Editing a minibinder against pyridoxal kinase

The target is pyridoxal kinase from Lactobacillales, an enzyme that phosphorylates vitamin B6. The site consists mostly of surface loops, with a few helical residues, and the binder is a 64-residue miniprotein with two helices.

Target sequence: MSEQVLVINDLPGVAKVAGMSNLPILEAAQFEVALLPTLLLSTHTLGYPGIVKHYLNESFDDILAHWKDLNVQFRATLTGYFADSKQIVTVIDYLESLDYDMPVIIDPIMADFGKLYAGFSEDFPEKFRKLVKYADIIVPNLTEACLITDYPYSDDLGPEDYPKIAQKLCDLGAKTVVLTSVFQHEGKREEETGYYVYSENTEPFYHMHEKEDVWFKGVGDISVSFITAYYLLGHSVKDAVIKSSDYIEKSLRHSTTVDRDPNLGIYFEPIIPEFSNDIDEIRKQQ

Starting binder: GMSVPQLLAFAEKQRNLALELTRMLREEPGQMSEVEKAEATEAIEQHQREIAHALKKAEKKLAQ

The two are predicted to dock like this:
Amino acid sequence: MSEQVLVINDLPGVAKVAGMSNLPILEAAQFEVALLPTLLLSTHTLGYPGIVKHYLNESFDDILAHWKDLNVQFRATLTGYFADSKQIVTVIDYLESLDYDMPVIIDPIMADFGKLYAGFSEDFPEKFRKLVKYADIIVPNLTEACLITDYPYSDDLGPEDYPKIAQKLCDLGAKTVVLTSVFQHEGKREEETGYYVYSENTEPFYHMHEKEDVWFKGVGDISVSFITAYYLLGHSVKDAVIKSSDYIEKSLRHSTTVDRDPNLGIYFEPIIPEFSNDIDEIRKQQ
Amino acid sequence: GMSVPQLLAFAEKQRNLALELTRMLREEPGQMSEVEKAEATEAIEQHQREIAHALKKAEKKLAQ
């Protein structure tokens, strides 16, 4: 079985987000990353003026086509940021063309705080819906989940909404839904954040923690990377979320201890030895 | 946890980044595409949210 994981994401050169977070975490778990860039950037888009972008255009399609011509078979696919909806269509066509099965983990990056990100056409969520049917795991925030499912977004969404939104994603074909930035208890709405994990016909699972003092860039990217690593090693999505949350908390503590600039992204590299040791123990038992 | 001085320093850093983005939108708009202008506006909004969050945390710590 191939140890190559296809990672489809943007590549900022400075700041630990997106593909620059996915790659080191997955390789520390002893997966070989096959990286398909969706966009090259000097930095991430949410913190620095004067960003330089390089669009792949036809090369995105050509790279993936070449790997198919070489009969490269992947252990799994992780998708993140798409630079446009044409890239979504290319990936759907690729997945549809496969004569084998592999896990597909989708981080459906398109929106936050009730709004689609700048630069995406209004039909971007519609195009994305067709990709959902391939998801073994989909990891949306509430804005993204609402856009994908046509569920009405409001700032008042809460625990009575999460089962409805998650079921709609399962109806689109996702096997397990991990809603992010949720709360569980109304009295703790301002103090807690976390995950709502649901697979069809199972009991949903909340994993909650205290809200951070400050927000570091790239927390979502490392979260999905840790989830992917543990899931591919045989953990349930529930257990993978718990593991991921623990490593994020350790990374946040270290980042604040060393006074890390949050705009450079969460400083997760110091926890890699502990993560790699845990991975080694799991692999020895397989 | 961050101390009150650390939270205020974080907020000041976010404010300086937002001010630089605002300057670019005001003084250099002819060198930016419409998407780039919208992205800069989004970045300013995000810095403002981060400032508000840090100041709210600092206020809670002073009330204790």

Every structure and binding outcome here is computed rather than measured. Each mutant is built from the parent sequence, meaning the best design so far, and compared with it. Target residues are always marked as such, and all others belong to the binder.

Q: Does E39->H/E42->Y, in helix 2, improve complementarity at the interface?

A: No, predicted binding worsens. E39 forms a salt bridge with target K53, while E42 rests against target Y117 and A118 and hydrogen-bonds to the latter's backbone. H39 takes over that backbone bond but offers the lysine only a hydrogen bond. Y42 lies against target L46 and Y117, and V35 leaves target G119. Losing the charge pair may be the cost, although the edits are not tested separately.

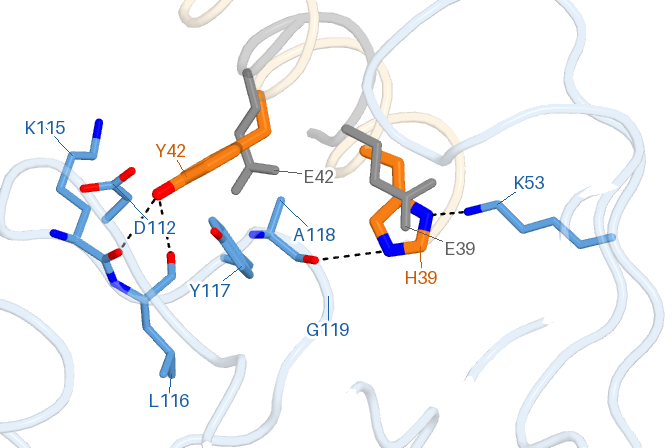
E39->H/E42->Y, with old side chains in gray, new ones in orange, and target residues including K53, Y117 and A118 in blue. Dashes in these pictures mark polar contacts in a single prediction; only those that persist from model to model count as bonds in the text.

Q: L21->D/E42->P would impair recognition of the target. True?

A: True, predicted recognition is severely impaired. In the parent sequence, L21 in helix 1 covers target P49, and E42 holds the loop at target A118. The mutant cannot be placed reliably on the target. Aspartate brings charge to a nonpolar contact, and proline tends to break helices, so either could be responsible.

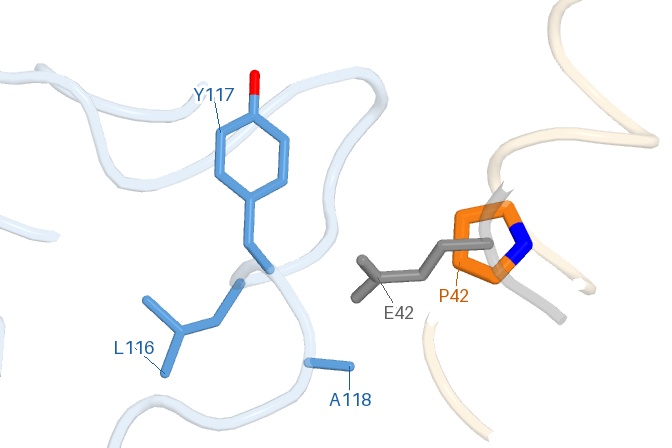
E42->P beside target L116, Y117 and A118.

Q: Does K13->R/A54->K compromise binding relative to the parent sequence?

A: Yes, it greatly compromises predicted binding. K13 in helix 1 forms a salt bridge with target D261, and A54 in helix 2 only grazes target D213. Both new side chains are positive and would seem to suit these acidic neighbours, yet no dependable bound arrangement emerges. Their extra bulk may not fit.

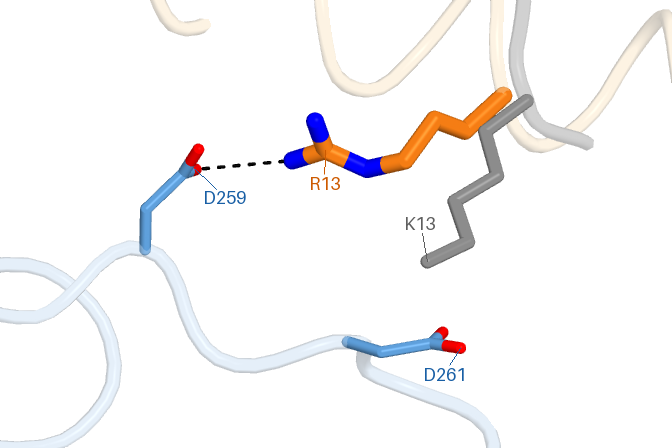
K13->R near target D259 and D261.

Q: What is the verdict on A38->Q/R49->Y, both in helix 2?

A: Detrimental, by prediction. A38 hardly reaches target A118, whereas R49 lies against the ring of target F113. The mutant's position on the target is uncertain. A rigid tyrosine may fail to reproduce the fit of a long, flexible arginine, but the glutamine could also contribute.

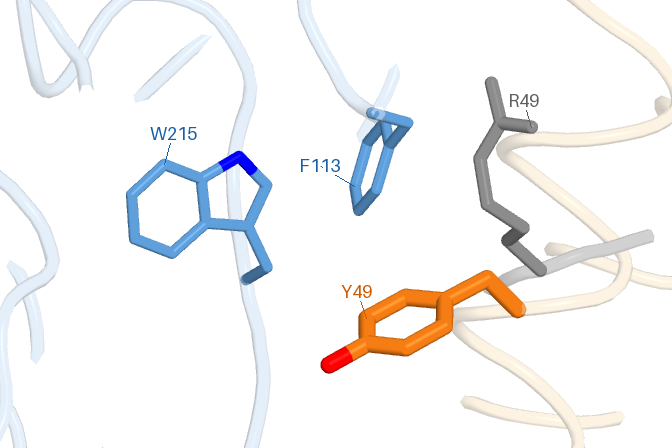
R49->Y with target F113 and W215.

Q: Does A40->K, in helix 2, favour binding or disfavour it?

A: It strongly disfavours modelled binding. A40 has no consistent contact with the target, and the mutant gives no trustworthy complex, so the contacts do not explain this result. A position can evidently be sensitive without having a partner across the interface.

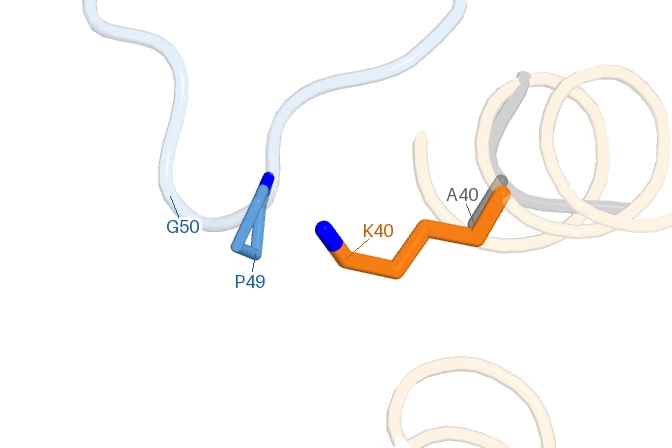
A40->K with target P49 and G50.

Q: Does M2->K/F10->L make this a better binder?

A: No, it is predicted to be a far worse one. M2, in the opening loop, bonds through its backbone to target D213 and also touches target V214 and T256. F10 in helix 1 sits against target V214 and P262. The mutant has no clear placement, perhaps because adding a charge and removing a ring undermine this largely nonpolar packing.

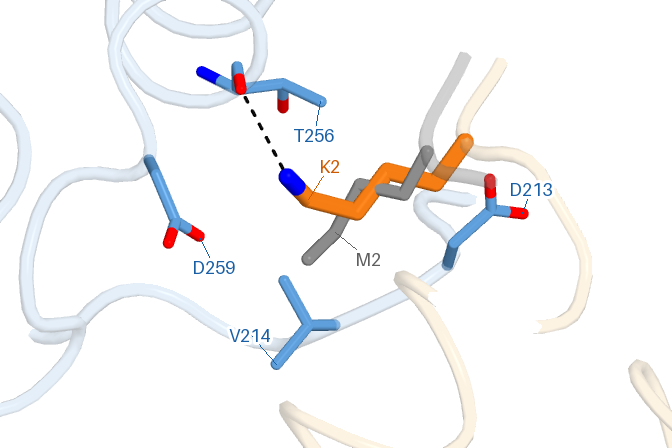
M2->K among target D213, V214, T256 and D259.

Q: Does G1->D/A43->V improve the fit to the target?

A: No, computed binding worsens sharply, and the starting design remains the parent sequence. G1, at the tip of the chain, brushes target D213, and A43 in helix 2 meets target L46. No reliable complex is found for the mutant. Repulsion between aspartates is one possible cause, and crowding by a branched valine, which also suits helices less well, is another.

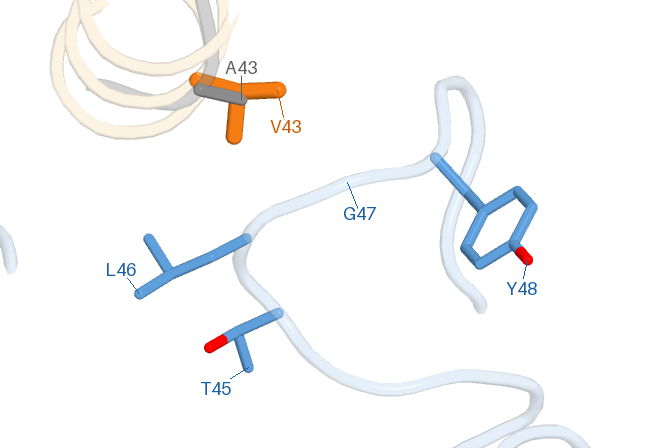
A43->V beside target T45, L46, G47 and Y48.

Q: M2->N would impair recognition of the target. True?

A: Not true; predicted recognition improves, and this mutant becomes the parent sequence. N2 keeps the backbone hydrogen bond to target D213 and the contact with target T256, while releasing target V214. Elsewhere, hydrogen bonds appear from Q6 to the backbone of target T256, from Q14 to target N263, and from H47 to the backbone of target G47. A43 parts from target L46. These scattered changes suggest that the whole binder settles a little differently.

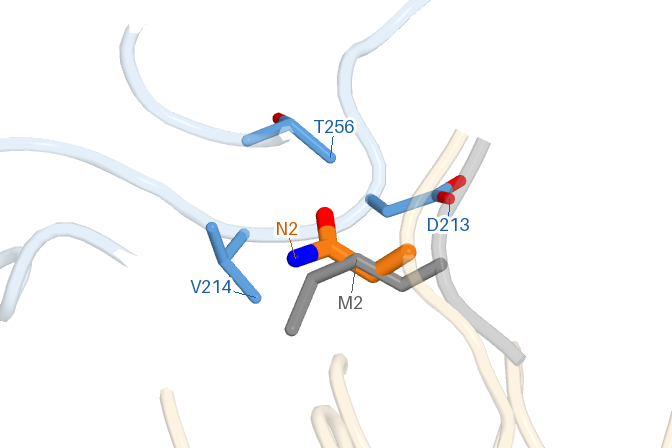
M2->N with target D213, V214 and T256.

Q: Does K13->N compromise binding relative to the parent sequence?

A: Yes, predicted binding suffers. K13 lies along target D261 and pairs with its charge, whereas the shorter, neutral N13 finds no lasting partner. The hydrogen bonds from Q14 and H47 also disappear, although A43 regains target L46. This single edit suggests that lysine's reach and charge help anchor helix 1.

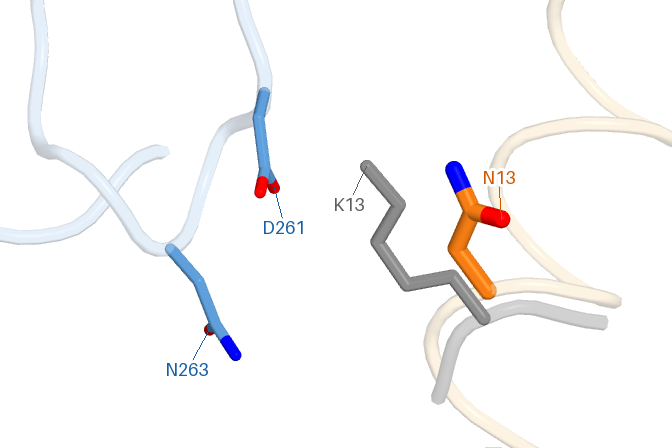
K13->N near target D261 and N263.

Q: What is the verdict on Q46->F/H47->L, in helix 2?

A: Beneficial in the prediction, so both edits are carried forward. Q46 only skims target F113 and W215, but F46 nestles among target L46, F113, W215 and K217. L47 stays against target G47 without the histidine's hydrogen bond. L21 also gains contact with target G47, and R49 with target W215. A phenyl ring plausibly fills this aromatic, nonpolar patch better than an amide does, though the gain can only be credited to the pair.

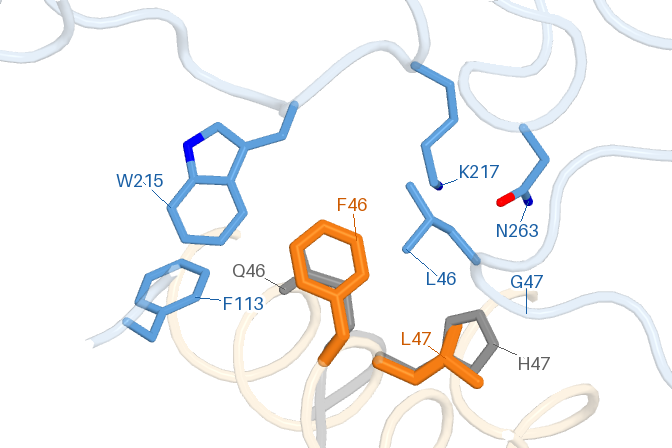
Q46->F/H47->L with target L46, G47, F113, W215 and K217.

Q: Does E50->Q, in helix 2, favour binding or disfavour it?

A: It heavily disfavours predicted binding. E50 rests on target W215 and forms a salt bridge with target K217. Q50 still touches the tryptophan and even bonds to its backbone, but the salt bridge is gone. Q6 also loses its hydrogen bonds to target T256 and D259, and gains such as a salt bridge from K13 to target D259 do not compensate. Since glutamine is nearly the same size as glutamate, the negative charge is probably what matters.

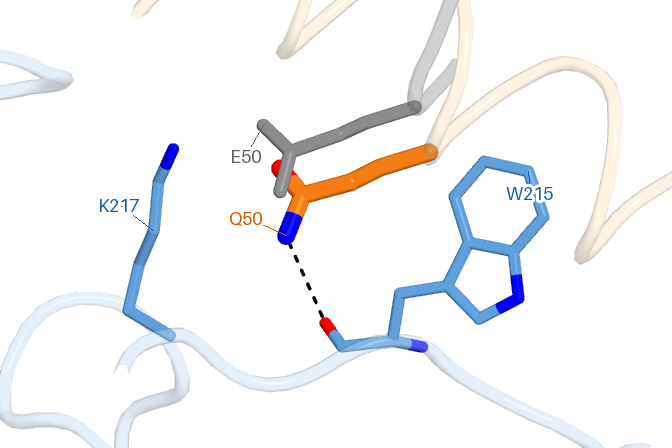
E50->Q beside target W215 and K217.

Q: Does N2->M make this a better binder?

A: No, predicted binding is about the same, and N2 stays. Both residues make the backbone bond to target D213, and in this background both touch target V214. Methionine adds contact with target T256, while R49 slips off target W215. Asparagine's earlier advantage therefore seems to depend on the rest of the sequence.

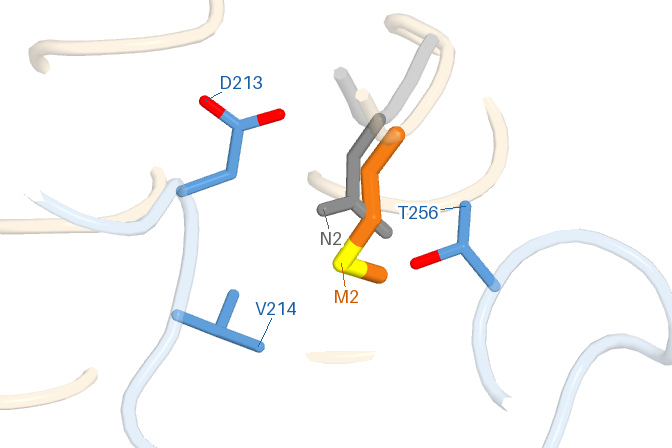
N2->M with target D213, V214 and T256.

Q: Does K13->S/M24->L, in helix 1, improve complementarity at the interface?

A: No, modelled binding is much worse. L24 touches target P49 just as M24 does, but S13 gives up the salt bridge to target D261. Q14 also loses target N263, F46 loses target L46, and N2 loses target V214. The resemblance to K13->N makes serine the likelier culprit, without clearing leucine.

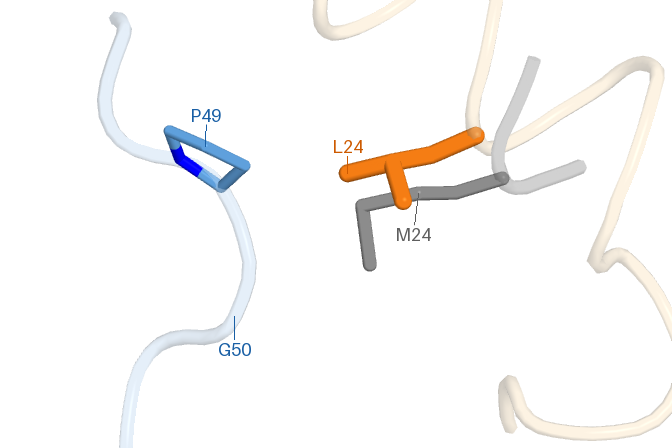
M24->L beside target P49 and G50.

Q: P29->G/H53->Y would impair recognition of the target. True?

A: Not true; recognition is predicted to improve, and both edits join the parent sequence. H53 in helix 2 bonds to the backbone of target E212 and D213 and leans on target W215. Y53 keeps the bond to target E212 and lies against both target D213 and W215, while N2 releases target V214. The larger ring may cover this loop better. Position 29, at the end of helix 1, has no persistent target contact either way, but glycine could help indirectly by easing the turn between the helices.

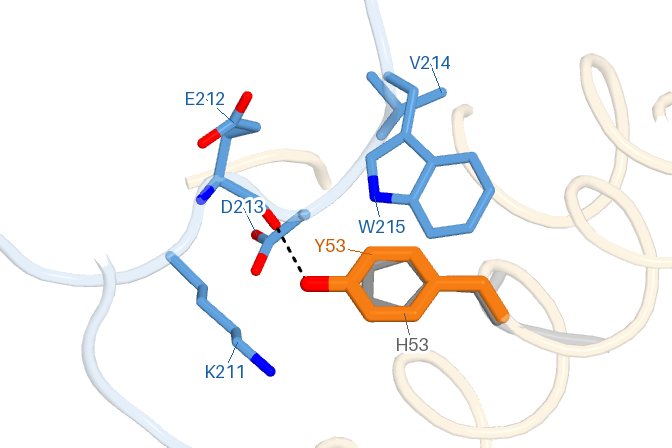
H53->Y along target K211 to W215.

Q: Does L7->V/L17->Y, in helix 1, compromise binding relative to the parent sequence?

A: Yes, it compromises predicted binding, and neither edit is kept. L7 rests on target D213, which the shorter V7 scarcely reaches. L17 has only glancing contacts, whereas Y17 presses against target Y48, D261 and N263 and hydrogen-bonds to the aspartate. Meanwhile K13 trades its salt bridge with target D261 for a bond to the backbone of target D259, and Q6 loses its bond to that residue. Tyrosine may be displacing a more valuable interaction than it supplies.

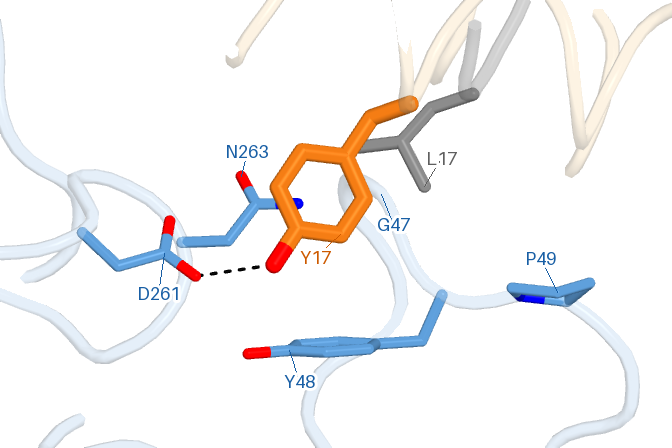
L17->Y among target Y48, P49, D261 and N263.

The best design overall carries M2->N/P29->G/Q46->F/H47->L/H53->Y. It is predicted to bind far better than the starting design, and its interface is modelled with confidence.

Final binder: GNSVPQLLAFAEKQRNLALELTRMLREEGGQMSEVEKAEATEAIEFLQREIAYALKKAEKKLAQ

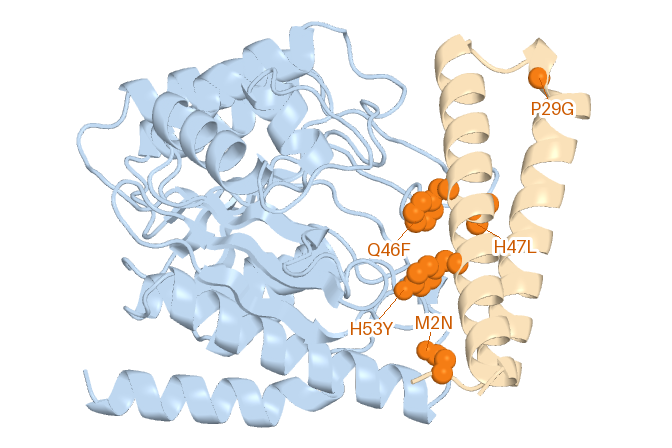
The final complex, with the target in pale blue, the binder in pale orange, and side chains that differ from the start as orange spheres.

The predictions favour a binder whose helix 2 covers target F113 and W215 with large side chains: aromatic F46 and Y53, and the long arm of R49, with nonpolar L47 alongside on target G47. Around this patch they favour matched charges. The clearest case is E50 opposite target K217, accompanied by E39 at target K53, E45 at target K115, K56 at target E190, and K57 and K61 at target D213. E42 holds the backbone of target A118.

On helix 1, the favoured design pairs K13 with target D261, sets nonpolar F10 and L21 against target P262 and P49 respectively, and makes hydrogen bonds through Q6 and Q14. Position 2 bonds through its backbone, and either asparagine or methionine serves once F46 and L47 are present.

The predictions argue most directly against neutralising E50, replacing K13 with a short neutral residue, and putting lysine at position 40. Paired edits also suggest avoiding proline within helix 2, charges on nonpolar contacts, and bulky additions that compete with an existing salt bridge.